The target is the toxin CcdB.

Target sequence: MNRFDVVRNGDSASQRRVPYLLIVQSELLADFPTHVVVPLIRQKGVGSTPASLLNPRFDIENETLVMFTQQLAGLPKRYLGKLVCNLEAQRNTIVRALDFLFDGI

Starting nanobody binder, numbered sequentially along the chain: QVKLEESGGGLVQAGGSLRLSCAASGSTSGVNYMGWFRQAPGKEREFVADIDLAIGDTYYADSVKGRFTIYRDNYKNTVYLQMNSLKPEDTAVYYCNAYIVLGLIHYWGQGTQVTVSS

All structures and binding outcomes here are computed predictions, and none is measured.

## Trial 1

Q: Are the binder mutations Tyr33Glu and Asp52Glu predicted to weaken the interaction?

A: Yes, greatly, so the starting design remains the baseline. Binder Tyr33 rests against target Arg17, while Asp52 grazes target Arg17 and Gln43. The variant cannot be placed reliably. Losing the ring against Arg17 may matter, but neither mutation is tested alone.

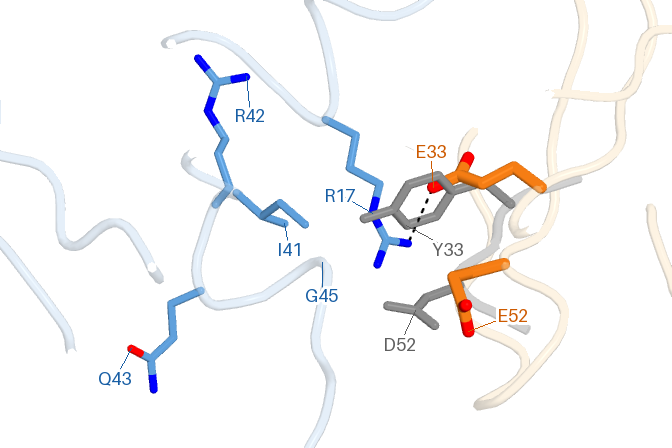
Tyr33Glu and Asp52Glu are shown with old side chains in gray, new ones in orange, and target residues including Arg17 and Gln43 in blue. Only one of the repeated predictions is pictured each time, with dashes for its possible hydrogen bonds; the text goes by what most predictions agree on, which may be fewer bonds.

## Trial 2

Q: Does Tyr99Leu leave the target bound more firmly in the prediction than the baseline does?

A: Yes, more firmly, and it joins the baseline. Leucine lies against target Ser14 as tyrosine does, and binder Leu104 gains contact with target Val18. A wholly nonpolar side chain may suit this spot better.

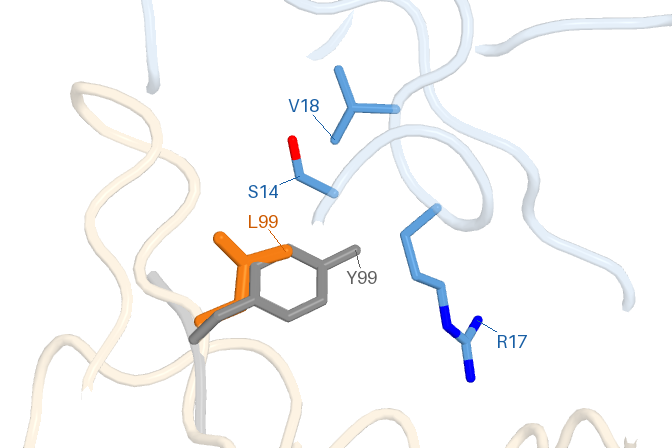
Tyr99Leu is shown with target Ser14, Arg17 and Val18.

## Trial 3

Q: Are Tyr33Phe and Leu102Arg expected to increase affinity?

A: Yes, an increase is expected, and both are carried forward. Binder Phe33 keeps a ring against target Arg17. Like the leucine it replaces, Arg102 contacts target Gln71 and hydrogen-bonds to it through the binder backbone. These unchanged contacts do not explain the gain.

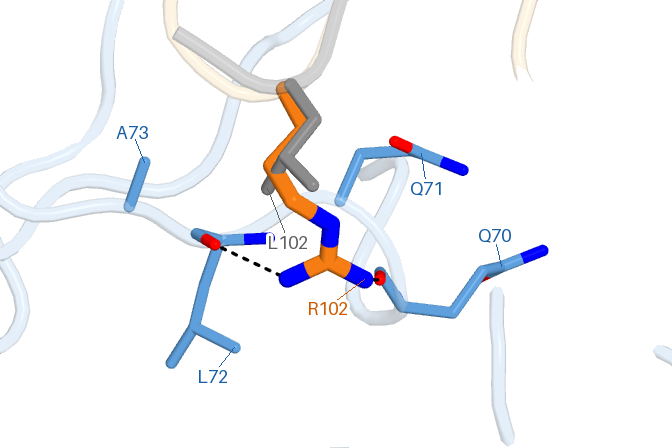
Leu102Arg is shown with target Gln70, Gln71, Leu72 and Ala73.

## Trial 4

Q: What is the predicted binding consequence of Asp52Arg, Arg102Gly and Leu104Asp?

A: Decline. It is large, with no dependable binding pose, and the baseline stands. Binder Leu104 nestles against target Val18, Leu75 and Tyr79, probably a poor setting for a charge. Arg52 could also repel target Arg17, and Gly102 leaves no side chain to meet target Gln71.

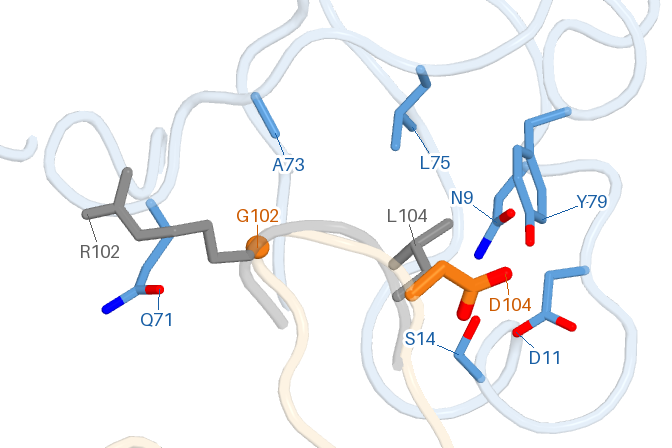
Leu104Asp and Arg102Gly are overlaid on the earlier pose, with target Gln71, Leu75 and Tyr79.

## Trial 5

Q: How is the Asn32Tyr variant predicted to bind compared with the baseline?

A: More weakly, so it is dropped. Binder Asn32 only brushes target Phe68 and Gln71, whereas tyrosine presses against both and hydrogen-bonds to Gln71. The added contacts do not account for the decline.

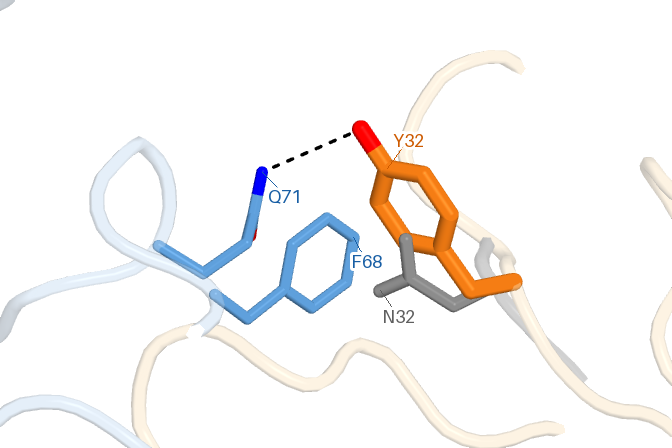
Asn32Tyr is shown with target Phe68 and Gln71.

## Trial 6

Q: True or false: Asn32Tyr with Asp52Asn would outperform the baseline in predicted binding?

A: False, the two roughly tie, and the baseline stays. Binder Tyr32 settles against target Phe68, and Asn52 trades the aspartate's glancing contacts for a hydrogen bond to the backbone of target Gly45. Since Tyr32 alone does worse, Asn52 appears to offset its cost.

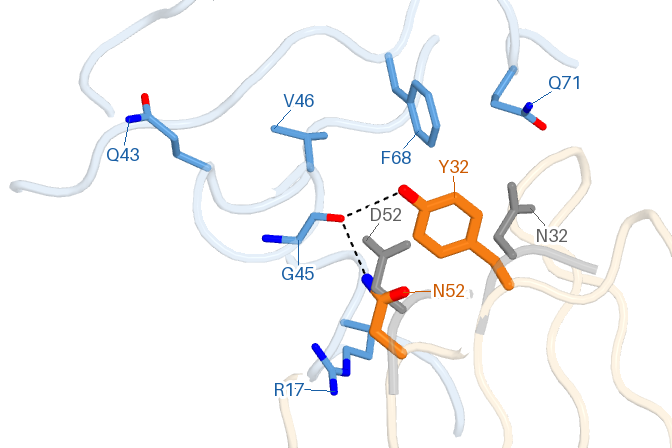
Asn32Tyr and Asp52Asn are shown with target Gly45, Phe68 and Gln71.

## Trial 7

Q: Do Arg102Leu and Leu104Thr weaken the modelled interaction?

A: Yes, sharply, and neither is kept. No reliable pose emerges. Earlier baselines tolerate Leu102 against target Gln71, so suspicion falls on binder Thr104, which may be too short and polar to replace leucine against target Val18, Leu75 and Tyr79.

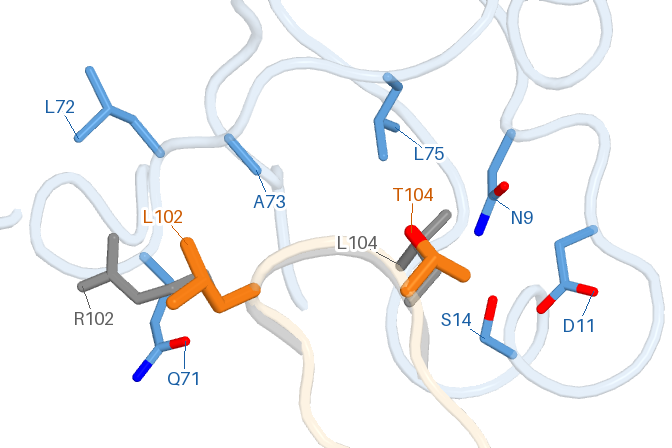
Leu104Thr and Arg102Leu are shown with target Gln71, Ala73 and Leu75.

## Trial 8

Q: Are Phe33Tyr and Asp52Ser predicted to hold the target more firmly than the baseline?

A: No, far less firmly, so both are discarded. The variant's placement is uncertain. Binder Tyr33 sits against target Arg17 in earlier baselines, making Ser52 the likelier cause, though Asp52's faint contacts do not explain so large a loss.

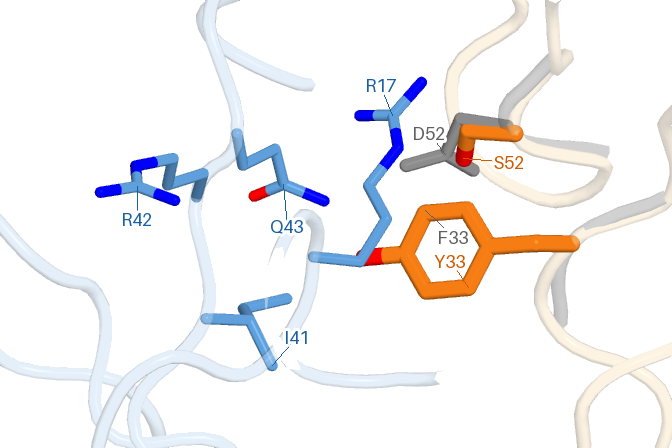
Phe33Tyr and Asp52Ser are overlaid on the earlier pose, with target Arg17 and Gln43.

## Trial 9

Q: Are Asp50Thr, Ile51His and Thr58Lys expected to increase affinity?

A: No, a large decrease is expected, and the baseline holds. Binder Asp50 forms a salt bridge with target Arg17, Ile51 skims that arginine, and Thr58's backbone hydrogen-bonds to target Lys44. The variant has no trustworthy pose. Removing an acid and adding a lysine plausibly suits this positively charged region poorly.

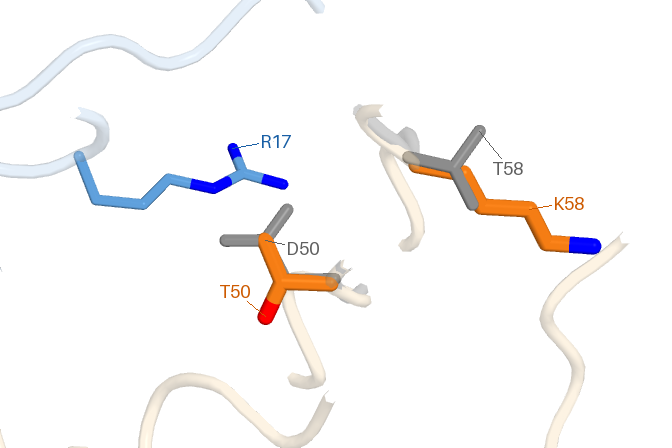
Asp50Thr and Thr58Lys are overlaid on the earlier pose, with target Arg17.

## Trial 10

Q: What verdict describes the predicted effect of Asp52Asn, Leu99Phe and Val101Ile on binding?

A: Improvement. All three enter the baseline. Binder Phe99 keeps contact with target Ser14 and reaches Val18. Ile101 retains valine's contacts with target Val18, Pro39 and Phe68 and adds Gln71, while binder Asn52 stays peripheral. Fuller hydrophobic packing may outweigh the loss of some contacts with target Arg17, but no single mutation can be credited.

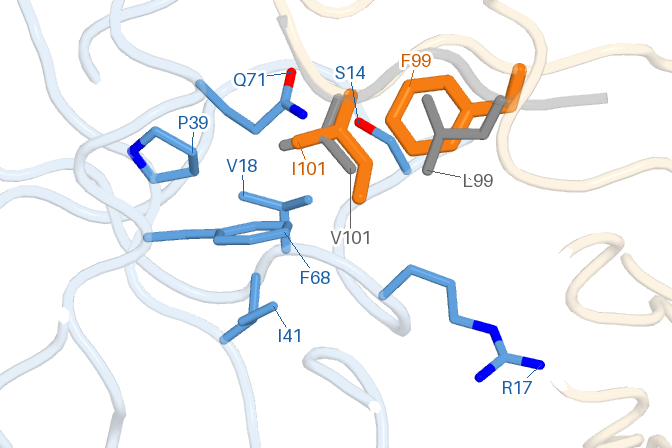
Val101Ile and Leu99Phe are shown with target Ser14, Val18, Pro39, Phe68 and Gln71.

## Trial 11

Q: How does predicted binding with Phe33Leu, Gly103Ala and Leu104Asn compare with the baseline?

A: It is much weaker, and none is retained. With no credible pose, the cause is uncertain. Leu33 removes the ring against target Arg17, Ala103 adds bulk near target Ala73, and polar Asn104 replaces a leucine touching target Val18, Leu21 and Leu75. Any of these could contribute.

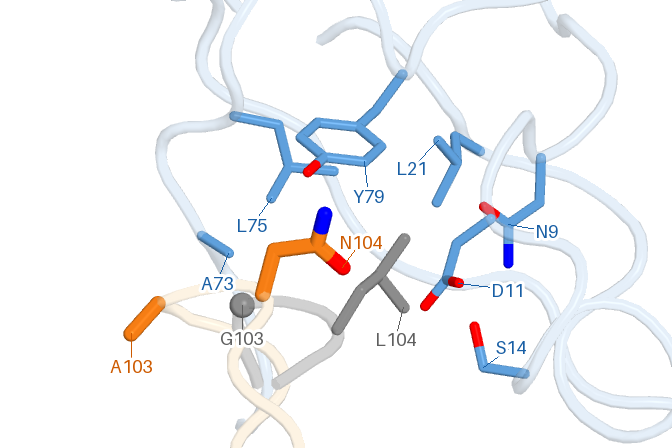
Leu104Asn and Gly103Ala are shown with target Leu21, Ala73 and Leu75.

## Trial 12

Q: True or false: Asp50Tyr is predicted to bind better than the baseline?

A: False, it falls far short and is dropped. Tyrosine cannot reproduce binder Asp50's salt bridge with target Arg17, and the variant finds no convincing pose. The lost charge, the added bulk or both are probably responsible.

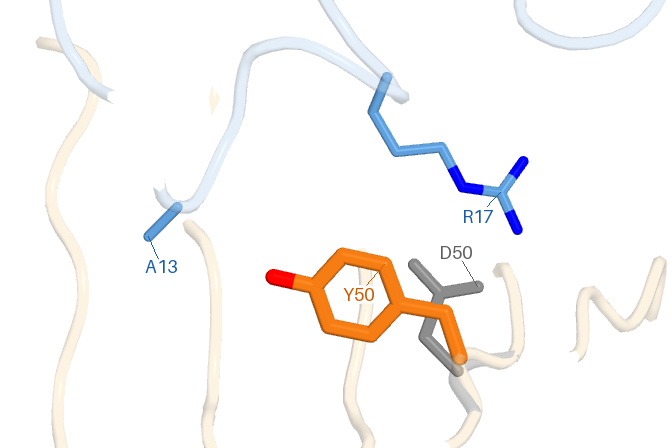
Asp50Tyr is overlaid on the earlier pose, with target Ala13 and Arg17.

## Trial 13

Q: Do Phe99Ser, Arg102Lys and Leu104Phe weaken the computed interaction?

A: Yes, severely, leaving the baseline unchanged. The pose is too uncertain to read new contacts. Ser99 probably forfeits the ring's packing against target Ser14 and Val18, and Phe104 may crowd target Leu21 and Leu75. Binder Lys102 preserves the charge, but its effect cannot be separated.

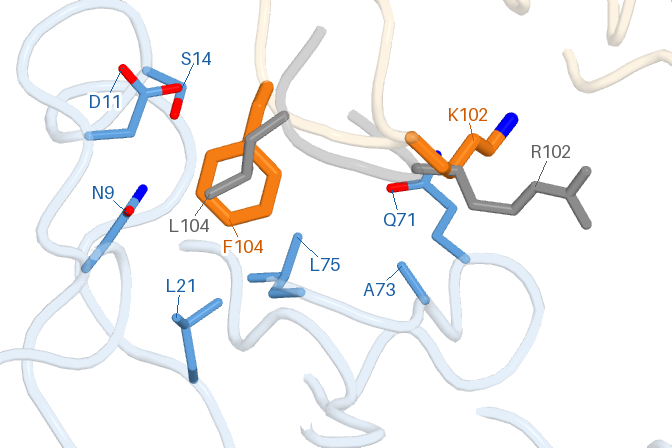
Leu104Phe and Arg102Lys are shown with target Leu21, Gln71 and Leu75.

## Trial 14

Q: Would Asn32Tyr and Ala54Gln give a firmer predicted grip than the baseline?

A: Yes, firmer, and both are carried forward. Neither original residue touches the target consistently. Binder Tyr32 now hydrogen-bonds to the backbone of target Gly45 and Gly47 and leans on Phe68, while Gln54 grazes target Gly47. Target Arg17 gains contacts with binder Asn97 and Phe99 but loses its salt bridge to Asp57. Given trials 5 and 6, tyrosine's value seems to depend on the surrounding residues.

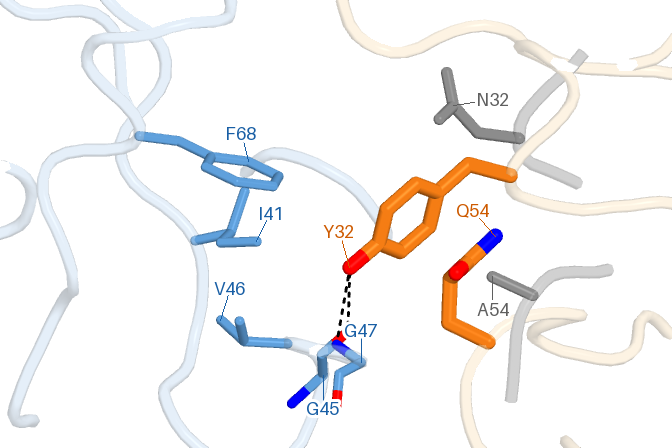
Asn32Tyr and Ala54Gln are shown with target Gly45, Gly47 and Phe68.

## Trial 15

Q: Are Arg102His and His106Gln expected to raise affinity?

A: No, a steep decrease is expected, and neither is kept. Binder His102 preserves the backbone hydrogen bond to target Gln71, adds one to target Leu72's backbone, and shifts its packing from Gln71 to Ala73. Binder His106 hydrogen-bonds to target Asp11 and lies against Ala13 and Ser14, whereas glutamine makes only faint contacts. That loss is the likelier cause, although binder Phe37 and Leu104 also lose contact with target Ala13 and Leu21, respectively.

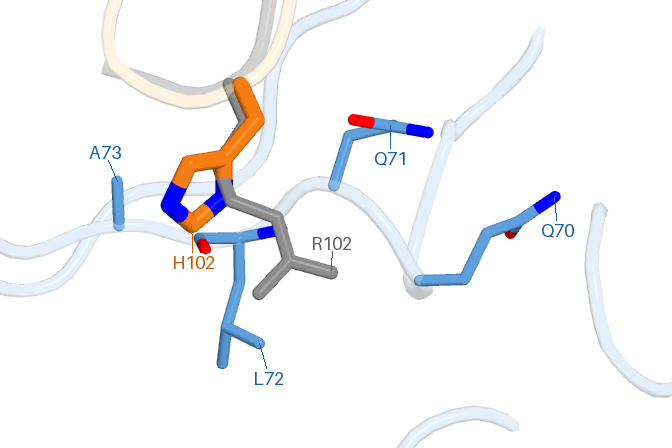
Arg102His is shown with target Gln70, Gln71, Leu72 and Ala73.

## Trial 16

Q: What is the predicted binding consequence of Gln54Leu?

A: Decline. The baseline keeps Gln54. Both side chains only skim the target loop around Gly47, so direct contacts explain little. Elsewhere, target Arg17 switches from binder Asn97 and Phe99 back to Asp57, and binder Ile55 leaves target Gly45, suggesting an indirect effect.

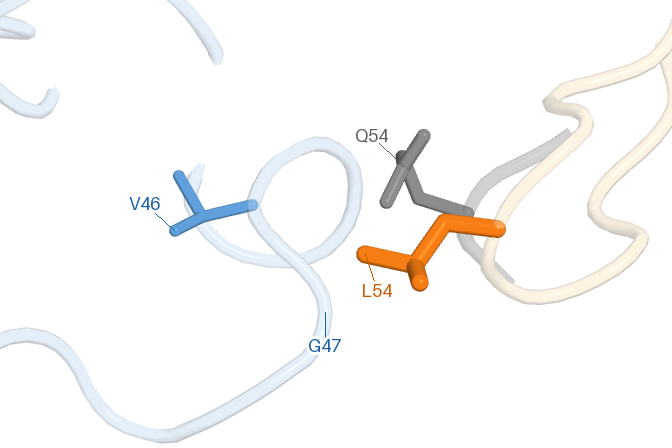
Gln54Leu is shown with target Val46 and Gly47.

## What the predictions favor

The best design comes from trial 14 and is predicted to bind far better than the start, with a confidently modelled interface. It carries Asn32Tyr, Tyr33Phe, Asp52Asn, Ala54Gln, Tyr99Phe, Val101Ile and Leu102Arg.

Final sequence: QVKLEESGGGLVQAGGSLRLSCAASGSTSGVYFMGWFRQAPGKEREFVADINLQIGDTYYADSVKGRFTIYRDNYKNTVYLQMNSLKPEDTAVYYCNAFIIRGLIHYWGQGTQVTVSS

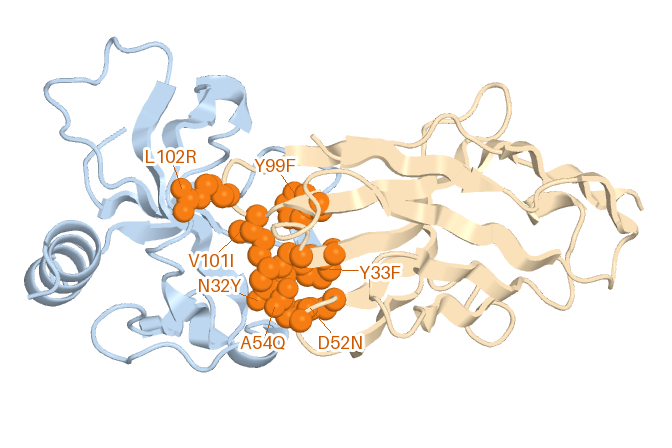
The final complex shows the target in pale blue, the binder in pale orange, and side chains changed from the start as orange spheres.

Around target Arg17, the predictions favor an aromatic ring at binder position 33 and an acid at 50, which also pairs with target Arg16. Across target Val18, Leu21, Pro39, Phe68 and Leu75, they favor the binder's hydrophobic Phe99, Ile101 and Leu104.

The favored hydrogen bonds join binder His106 to target Asp11, the backbone of binder Arg102 to target Gln71, and binder Tyr32 and Asn52 to the backbone of the target's Gly45 loop. Tyr32 appears in an improved design only alongside other mutations.

The predictions disfavor tyrosine at binder position 50 and leucine at 54. They also disfavor variants that replace Leu104 or His106, remove the ring at 33, or put glutamate, arginine or serine at 52, though that evidence comes only from combined mutations.